The target is elongation factor P from Sphingomonadales, or possibly one domain of it. Its site combines strands and loops, with hydrophobic side chains among polar and charged ones.

Target sequence: MPILVAAVCLAAPAPALSQSGAPLTTLPVGRYQCSLPGDAGGAAWVPIEELRFSIKNASRYLSPQGDGTYLMRGKELVFTRGPLKDQRFQRMGTSILRKIGVDGSLSRLRCVRTGPLQ

The binder is a nanobody (VHH), starting from this sequence: QVQLVESGGGSVQAGGSLRLSCAASGQTSSILSMGWFRQAPGKEREGVAALRRKDGTTYYADSVKGRFTVSLDNAKNTVYLQMNSLKPEDTALYYCAASYTSSDLLLSLEIWLYWGQGTQVTVSA

Computed backbone of the complex, before any changes:
């Protein structure tokens, strides 16, 4: 008797970039600067000057390109209005964010809190 | 919030030409760079050409230099990719992208914030 080997295609779970039912939270208020890793022999991180934003109260933000709103659910940040709309980041610690790329993977772009609002 | 819409894809025989267009709309005044990327089945998305808006500087992948030209119409917020001497290996889904940075990081996908849906280019032998 032939044995039917059902190929169980275990769909790898999508990266944990969105968690249904996770509580809504806020990102610490302050200024954030985004950077990429530097080349060998150079600085460890190279700031991308135009990619910065300030997190404000009431889930609002300000950037050089304008203001908007964000949503923080679990460890995923999504900008919901304004110049950064639809950009997604994963919170890696209290003040560190890594951009989630178009393919859903974590990218090398890191945004860190650099200080309080001014 | 920037929307990007590509057009101009299609099928062509090797040696032929195509011109892709990408119209940007929404909050376009803060866009400092626009570029073209492509992805063939089973391969990673790769940079093809980019243009820095401030000074018109252009960047090209080695595989397309001399054959492809990127240009920008600032009045229409539209970037173009003129593709000449097309080869079967140019077959891919072509994406337009926009960035708020003027960095020279053409091949770094991380700085490109807005993407179009893509337009297919197919080059037959």

Residues are numbered sequentially along each chain, not by an antibody scheme. Initially, the binder's CDR3 loop makes most of the contacts, helped by CDR1 and the framework. Each variant is built on and compared with the baseline, the best design so far. All structures and outcomes here come from computation, and none has been checked at the bench.

What happens with leucine in place of Tyr100 and tryptophan in place of Leu113, both in CDR3?

Result: The pair is predicted to improve binding and becomes the baseline. Leu113 touches only the target's Gln87. Tryptophan keeps that contact and its backbone hydrogen bond while reaching target Leu51, Leu84, Phe89, Lys99 and Leu109. Leu100 still rests against target Leu51 and Gln65 but gives up tyrosine's contacts with Pro83 and Leu84. Covering a mostly hydrophobic patch with a broad ring plausibly outweighs that loss, though neither substitution is tested alone.

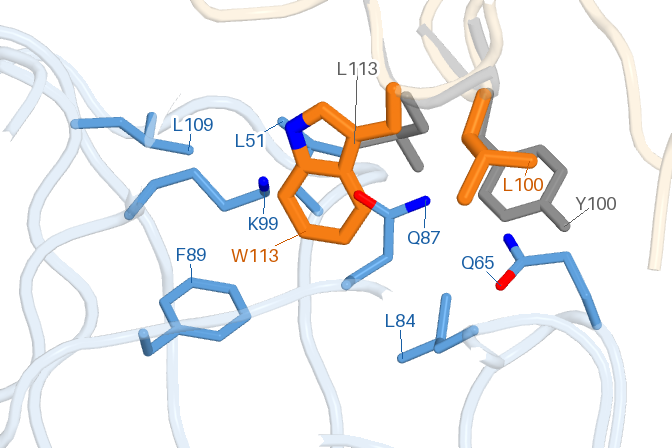
Tryptophan in place of Leu113 and leucine in place of Tyr100 near target Leu51, Gln87 and Phe89, with old side chains gray, new ones orange and target residues blue. Only one of the repeated predictions is pictured each time, with dashes for its possible hydrogen bonds; a bond that most other predictions lack is treated as absent in the text.

What about asparagine in place of Leu100, with leucine in place of Trp113?

Result: The calculation strongly disfavors this variant. Asn100 keeps the target's Gln65 but loses Leu51, while Leu113 reaches only target Leu51 and Gln87. Both substitutions remove nonpolar surface from the interface, so both may contribute.

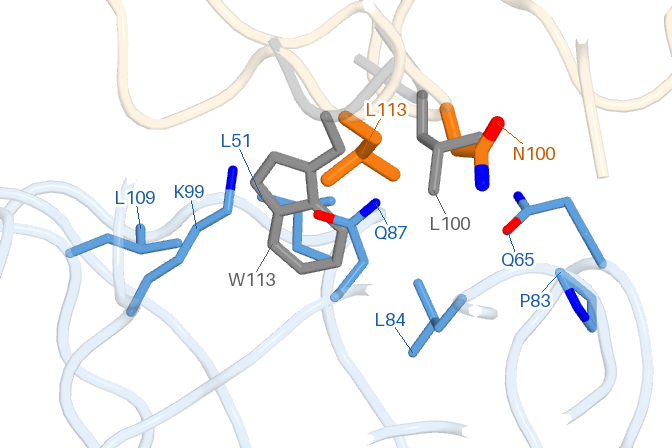
Leucine in place of Trp113 and asparagine in place of Leu100, near target Leu51, Gln65 and Gln87.

How does tyrosine in place of Ser30, in CDR1, fare?

Result: It is predicted to be advantageous and is carried forward. Serine and tyrosine both lie against the target's Gln65. The ring may cover that residue more fully, but no new partner appears to explain the gain.

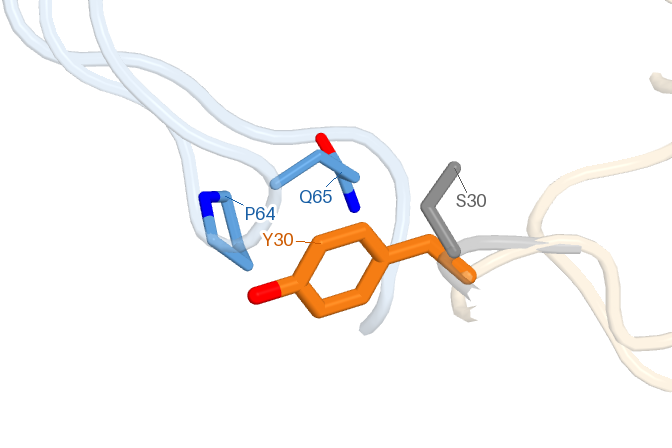
Tyrosine in place of Ser30, beside target Pro64 and Gln65.

What if CDR3 carries arginine in place of Glu110 and methionine in place of Tyr114?

Result: This is predicted to be very damaging. In the baseline, Glu110 forms a salt bridge with the target's Arg108, and Tyr114 hydrogen-bonds to the backbone of target Pro83. The variant cannot be placed reliably on the target, so charge repulsion and a lost hydrogen bond are only possible explanations.

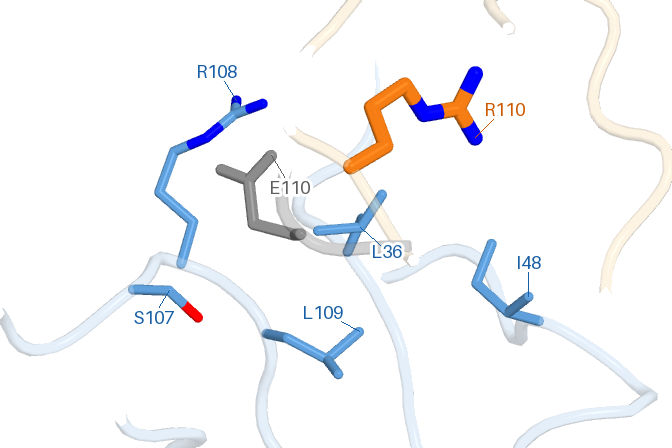
Arginine in place of Glu110, overlaid on the baseline pose near target Leu36, Arg108 and Leu109.

What does serine in place of Tyr114 do alone?

Result: Predicted binding is severely impaired. Serine makes no lasting contact with the target, and the bond to the Pro83 backbone disappears. The binder's neighboring Trp113 also loses target Lys99 and Leu109, and new backbone bonds to Lys99 do not compensate. Serine's hydroxyl probably lacks the reach of tyrosine's, and the ring may also help seat Trp113.

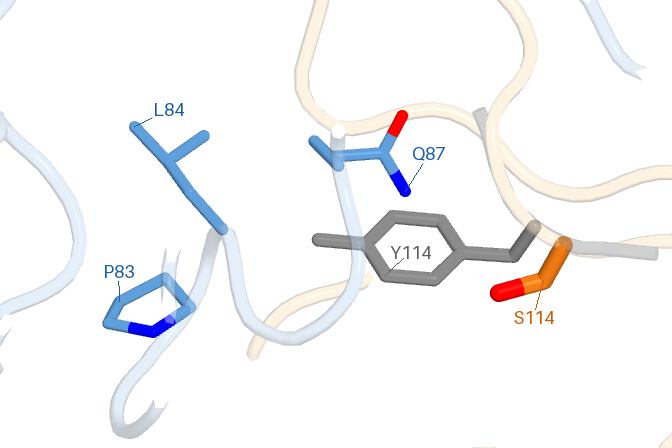
Serine in place of Tyr114, near target Pro83, Leu84 and Gln87.

How about phenylalanine in place of Tyr30 and arginine in place of Leu100?

Result: The pair is disfavored by the calculation. Phe30 keeps target Gln65 and adds Pro83. Arg100 retains leucine's partners, adds target Leu84, and hydrogen-bonds to Gln65 and the Leu51 backbone. These extra contacts do not explain the setback, though partly burying a charge could be costly.

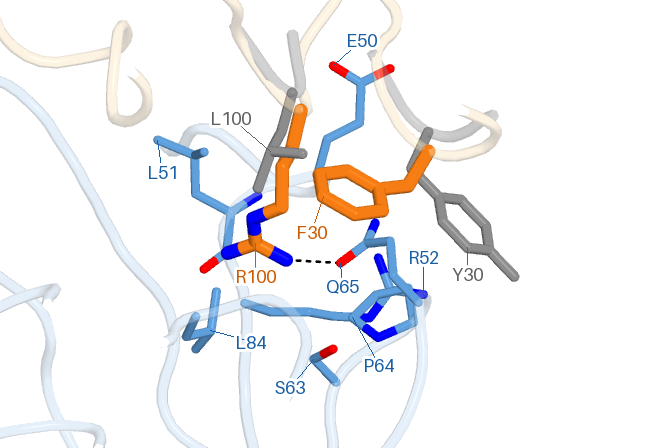
Arginine in place of Leu100 and phenylalanine in place of Tyr30, near target Leu51, Gln65 and Leu84.

What comes of isoleucine in place of Gln27, in CDR1, with asparagine in place of Leu100?

Result: The model predicts greatly impaired binding. Neither residue at position 27 engages the target steadily. Asn100 again loses target Leu51, and the binder's Leu32 parts from target Glu50. A polar amide seems a poor partner for Leu51, although an indirect effect of Ile27 remains possible.

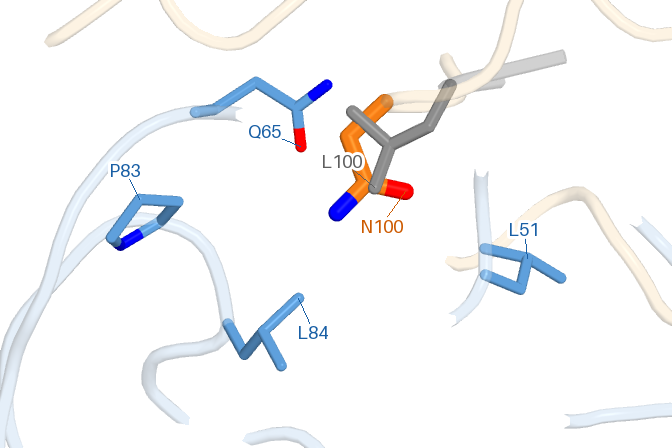
Asparagine in place of Leu100, near target Leu51 and Gln65.

And tryptophan in place of Glu110, with asparagine in place of its CDR3 neighbor Ile111?

Result: This variant is heavily disfavored. It removes both the acid that pairs with target Arg108 and a hydrophobic side chain that meets target Leu51. Either loss could matter, but the modelled complex is too uncertain to show what the new residues do.

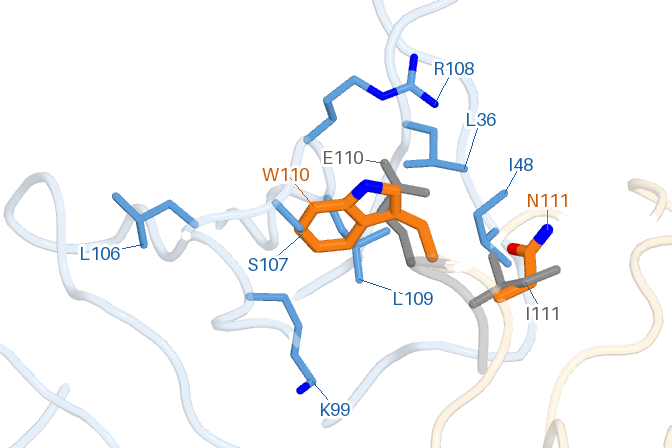
Tryptophan in place of Glu110 and asparagine in place of Ile111, overlaid on the baseline pose near target Leu36, Ile48 and Arg108.

What follows from serine in place of Tyr30 and isoleucine in place of Trp113?

Result: Together they are predicted to be highly damaging. Ser30 still touches target Gln65 but reverses an earlier gain. Ile113 holds target Leu51 and Gln87 while losing Leu84, Phe89, Lys99 and Leu109. As with leucine here, a hydrophobic side chain apparently needs more breadth to span the patch.

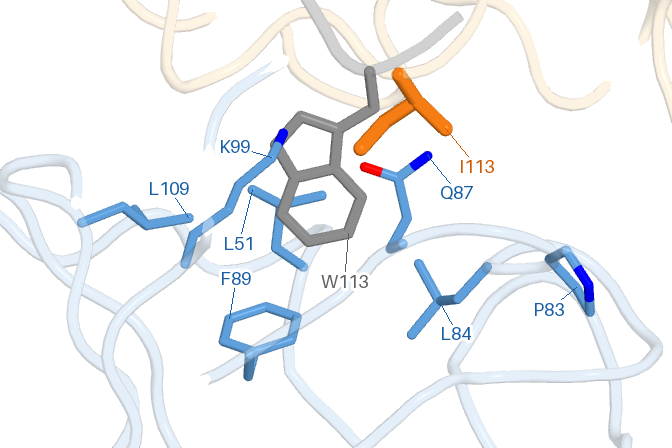
Isoleucine in place of Trp113, near target Leu51, Gln87, Phe89 and Leu109.

How does the binder respond to tryptophan in place of Leu100 and valine in place of Ile111?

Result: The calculation disfavors the pair by a wide margin. Trp100 keeps leucine's partners and adds target Ser63, Pro83 and Leu84, while Val111 keeps target Leu51 and adds Ile48. The binder's Thr101 loses Leu51 but gains a hydrogen bond to target Glu50. The bulky ring may shift the loop, but the contacts give no clear cause.

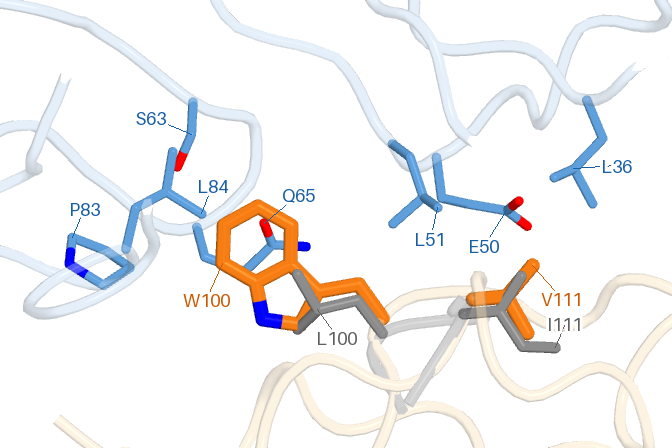
Tryptophan in place of Leu100 and valine in place of Ile111, near target Leu51, Ser63, Gln65 and Pro83.

What about isoleucine in place of Ser102 and leucine in place of Tyr114, both in CDR3?

Result: Binding is predicted to be much impaired. Position 102 only grazes target Glu50 before and after. Leu114 brushes target Gln87 and has no hydroxyl to offer the Pro83 backbone, which makes it the likelier cause.

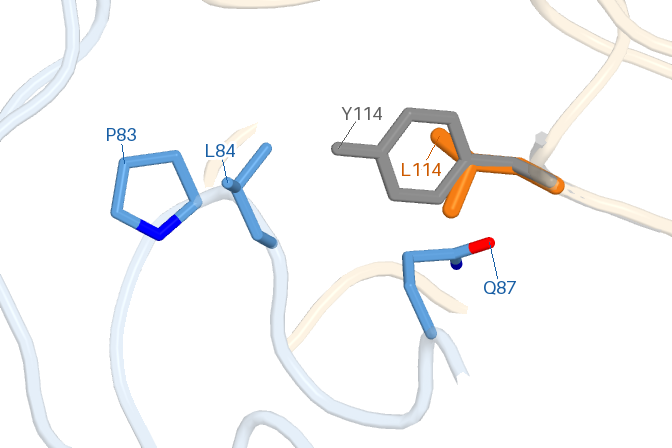
Leucine in place of Tyr114, near target Pro83, Leu84 and Gln87.

What happens in CDR3 with valine in place of Thr101 and arginine in place of Ser108?

Result: The calculation favors this variant, and both substitutions enter the baseline. Valine resembles threonine with a methyl for its hydroxyl, and keeps the contacts with target Ile48, Glu50 and Leu51. The binder's Leu105 now meets Ile48 too. Ser108 has no stable partner, whereas the new arginine sits near the target's own Arg108, and binder Glu110 loses its salt bridge. A better hydrophobic match at 101 may outweigh those like charges, but the two effects cannot be separated.

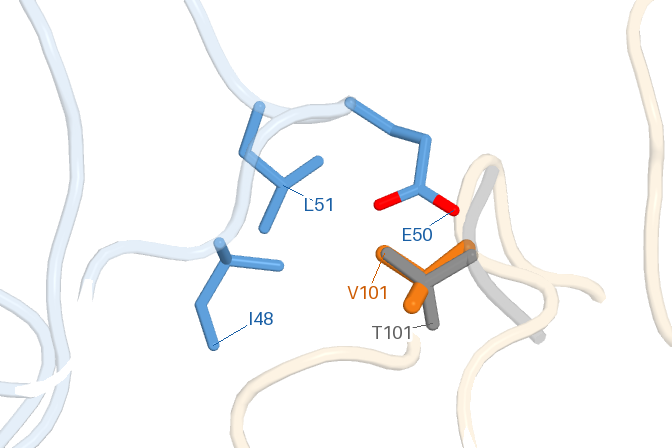
Valine in place of Thr101, beside target Ile48, Glu50 and Leu51.

How does leucine in place of Val101 compare?

Result: It is predicted to be severely damaging. Leu101 keeps target Glu50 and Leu51 but loses Ile48. Binder Leu100 comes away from target Leu51 and Gln65, and binder Tyr30 moves from Gln65 to Gly82. The Glu110 salt bridge returns without rescuing the variant. The longer, differently branched side chain seems to unseat its neighbors.

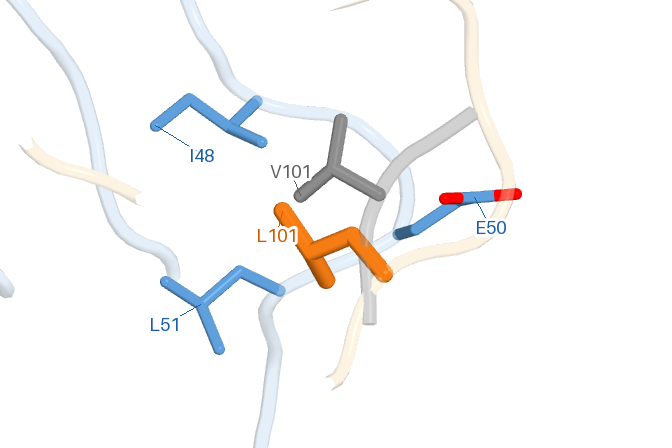
Leucine in place of Val101, beside target Ile48, Glu50 and Leu51.

What if CDR3 has glycine in place of Ser103 and leucine in place of Tyr114?

Result: The combination is strongly disfavored. Position 103 stays at the fringe of target Glu50, while Leu114 loses the bond to target Pro83. The binder's Leu100, Val101 and Trp113 also shed contacts. Glycine may loosen the loop, but the outcome matches the other variants lacking Tyr114.

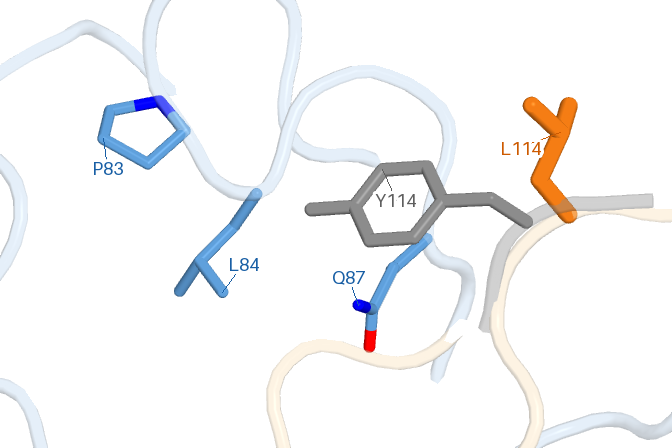
Leucine in place of Tyr114, with target Pro83, Leu84 and Gln87.

What do glycine in place of Leu100 and arginine in place of Glu110 do?

Result: They are predicted to impair binding greatly, and the nanobody adopts a different pose. Gly100 has no side chain to lay against target Leu51 and Gln65, and instead makes a backbone hydrogen bond to Gln87. Arg110 loses glutamate's contact with target Leu36 and finds no steady replacement. Lost packing and reversed charge may both undermine the original arrangement.

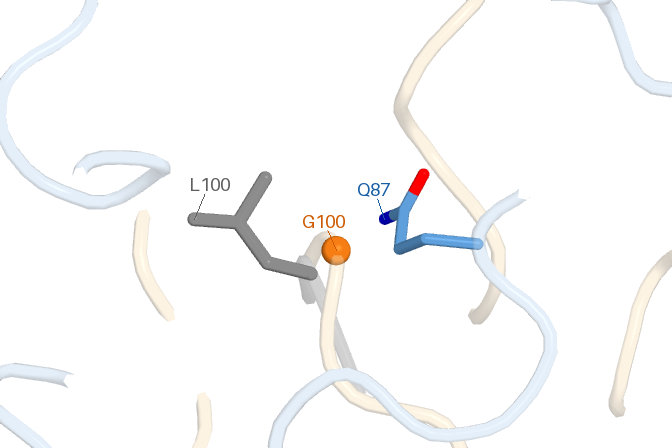
Glycine in place of Leu100 near target Gln87, with the old binder overlaid on the new pose.

The best design carries Tyr30, Leu100, Val101, Arg108 and Trp113. The calculation strongly favors it over the starting nanobody and models its interface with confidence.

Its sequence: QVQLVESGGGSVQAGGSLRLSCAASGQTSYILSMGWFRQAPGKEREGVAALRRKDGTTYYADSVKGRFTVSLDNAKNTVYLQMNSLKPEDTALYYCAASLVSSDLLLRLEIWWYWGQGTQVTVSA

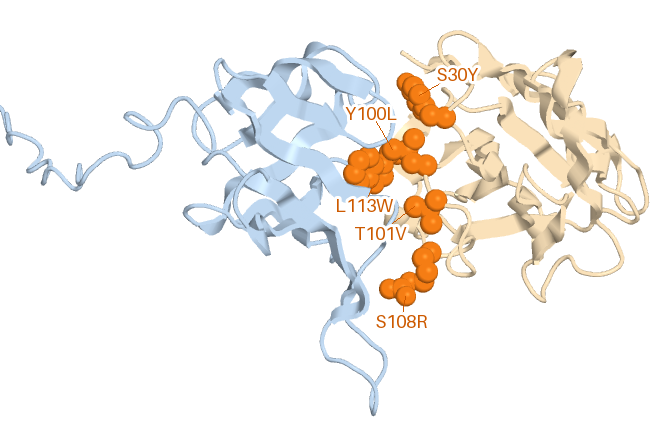
The whole final complex, with the target pale blue, the binder pale orange and side chains that differ from the start as orange spheres.

Against this target, the predictions favor a CDR3 that fits closely around the target's Leu51. On the binder, that means a broad aromatic tryptophan at 113, a medium hydrophobic leucine at 100 and a compact, beta-branched residue such as valine at 101, though the evidence for 100 and 113 comes only from paired substitutions. Tyrosine is favored at 30 and 114, and both hydrogen-bond to the target's Pro83 backbone in the final model. Binder Glu110 and Ile111 seem worth keeping, although neither is changed alone and the salt bridge appears dispensable.

The predictions argue against smaller side chains at 113, replacing Tyr114, leucine at 101, and polar, charged, tiny or very bulky residues at 100. Extra contacts alone do not make a variant favored, and the fit of each side chain appears to matter more.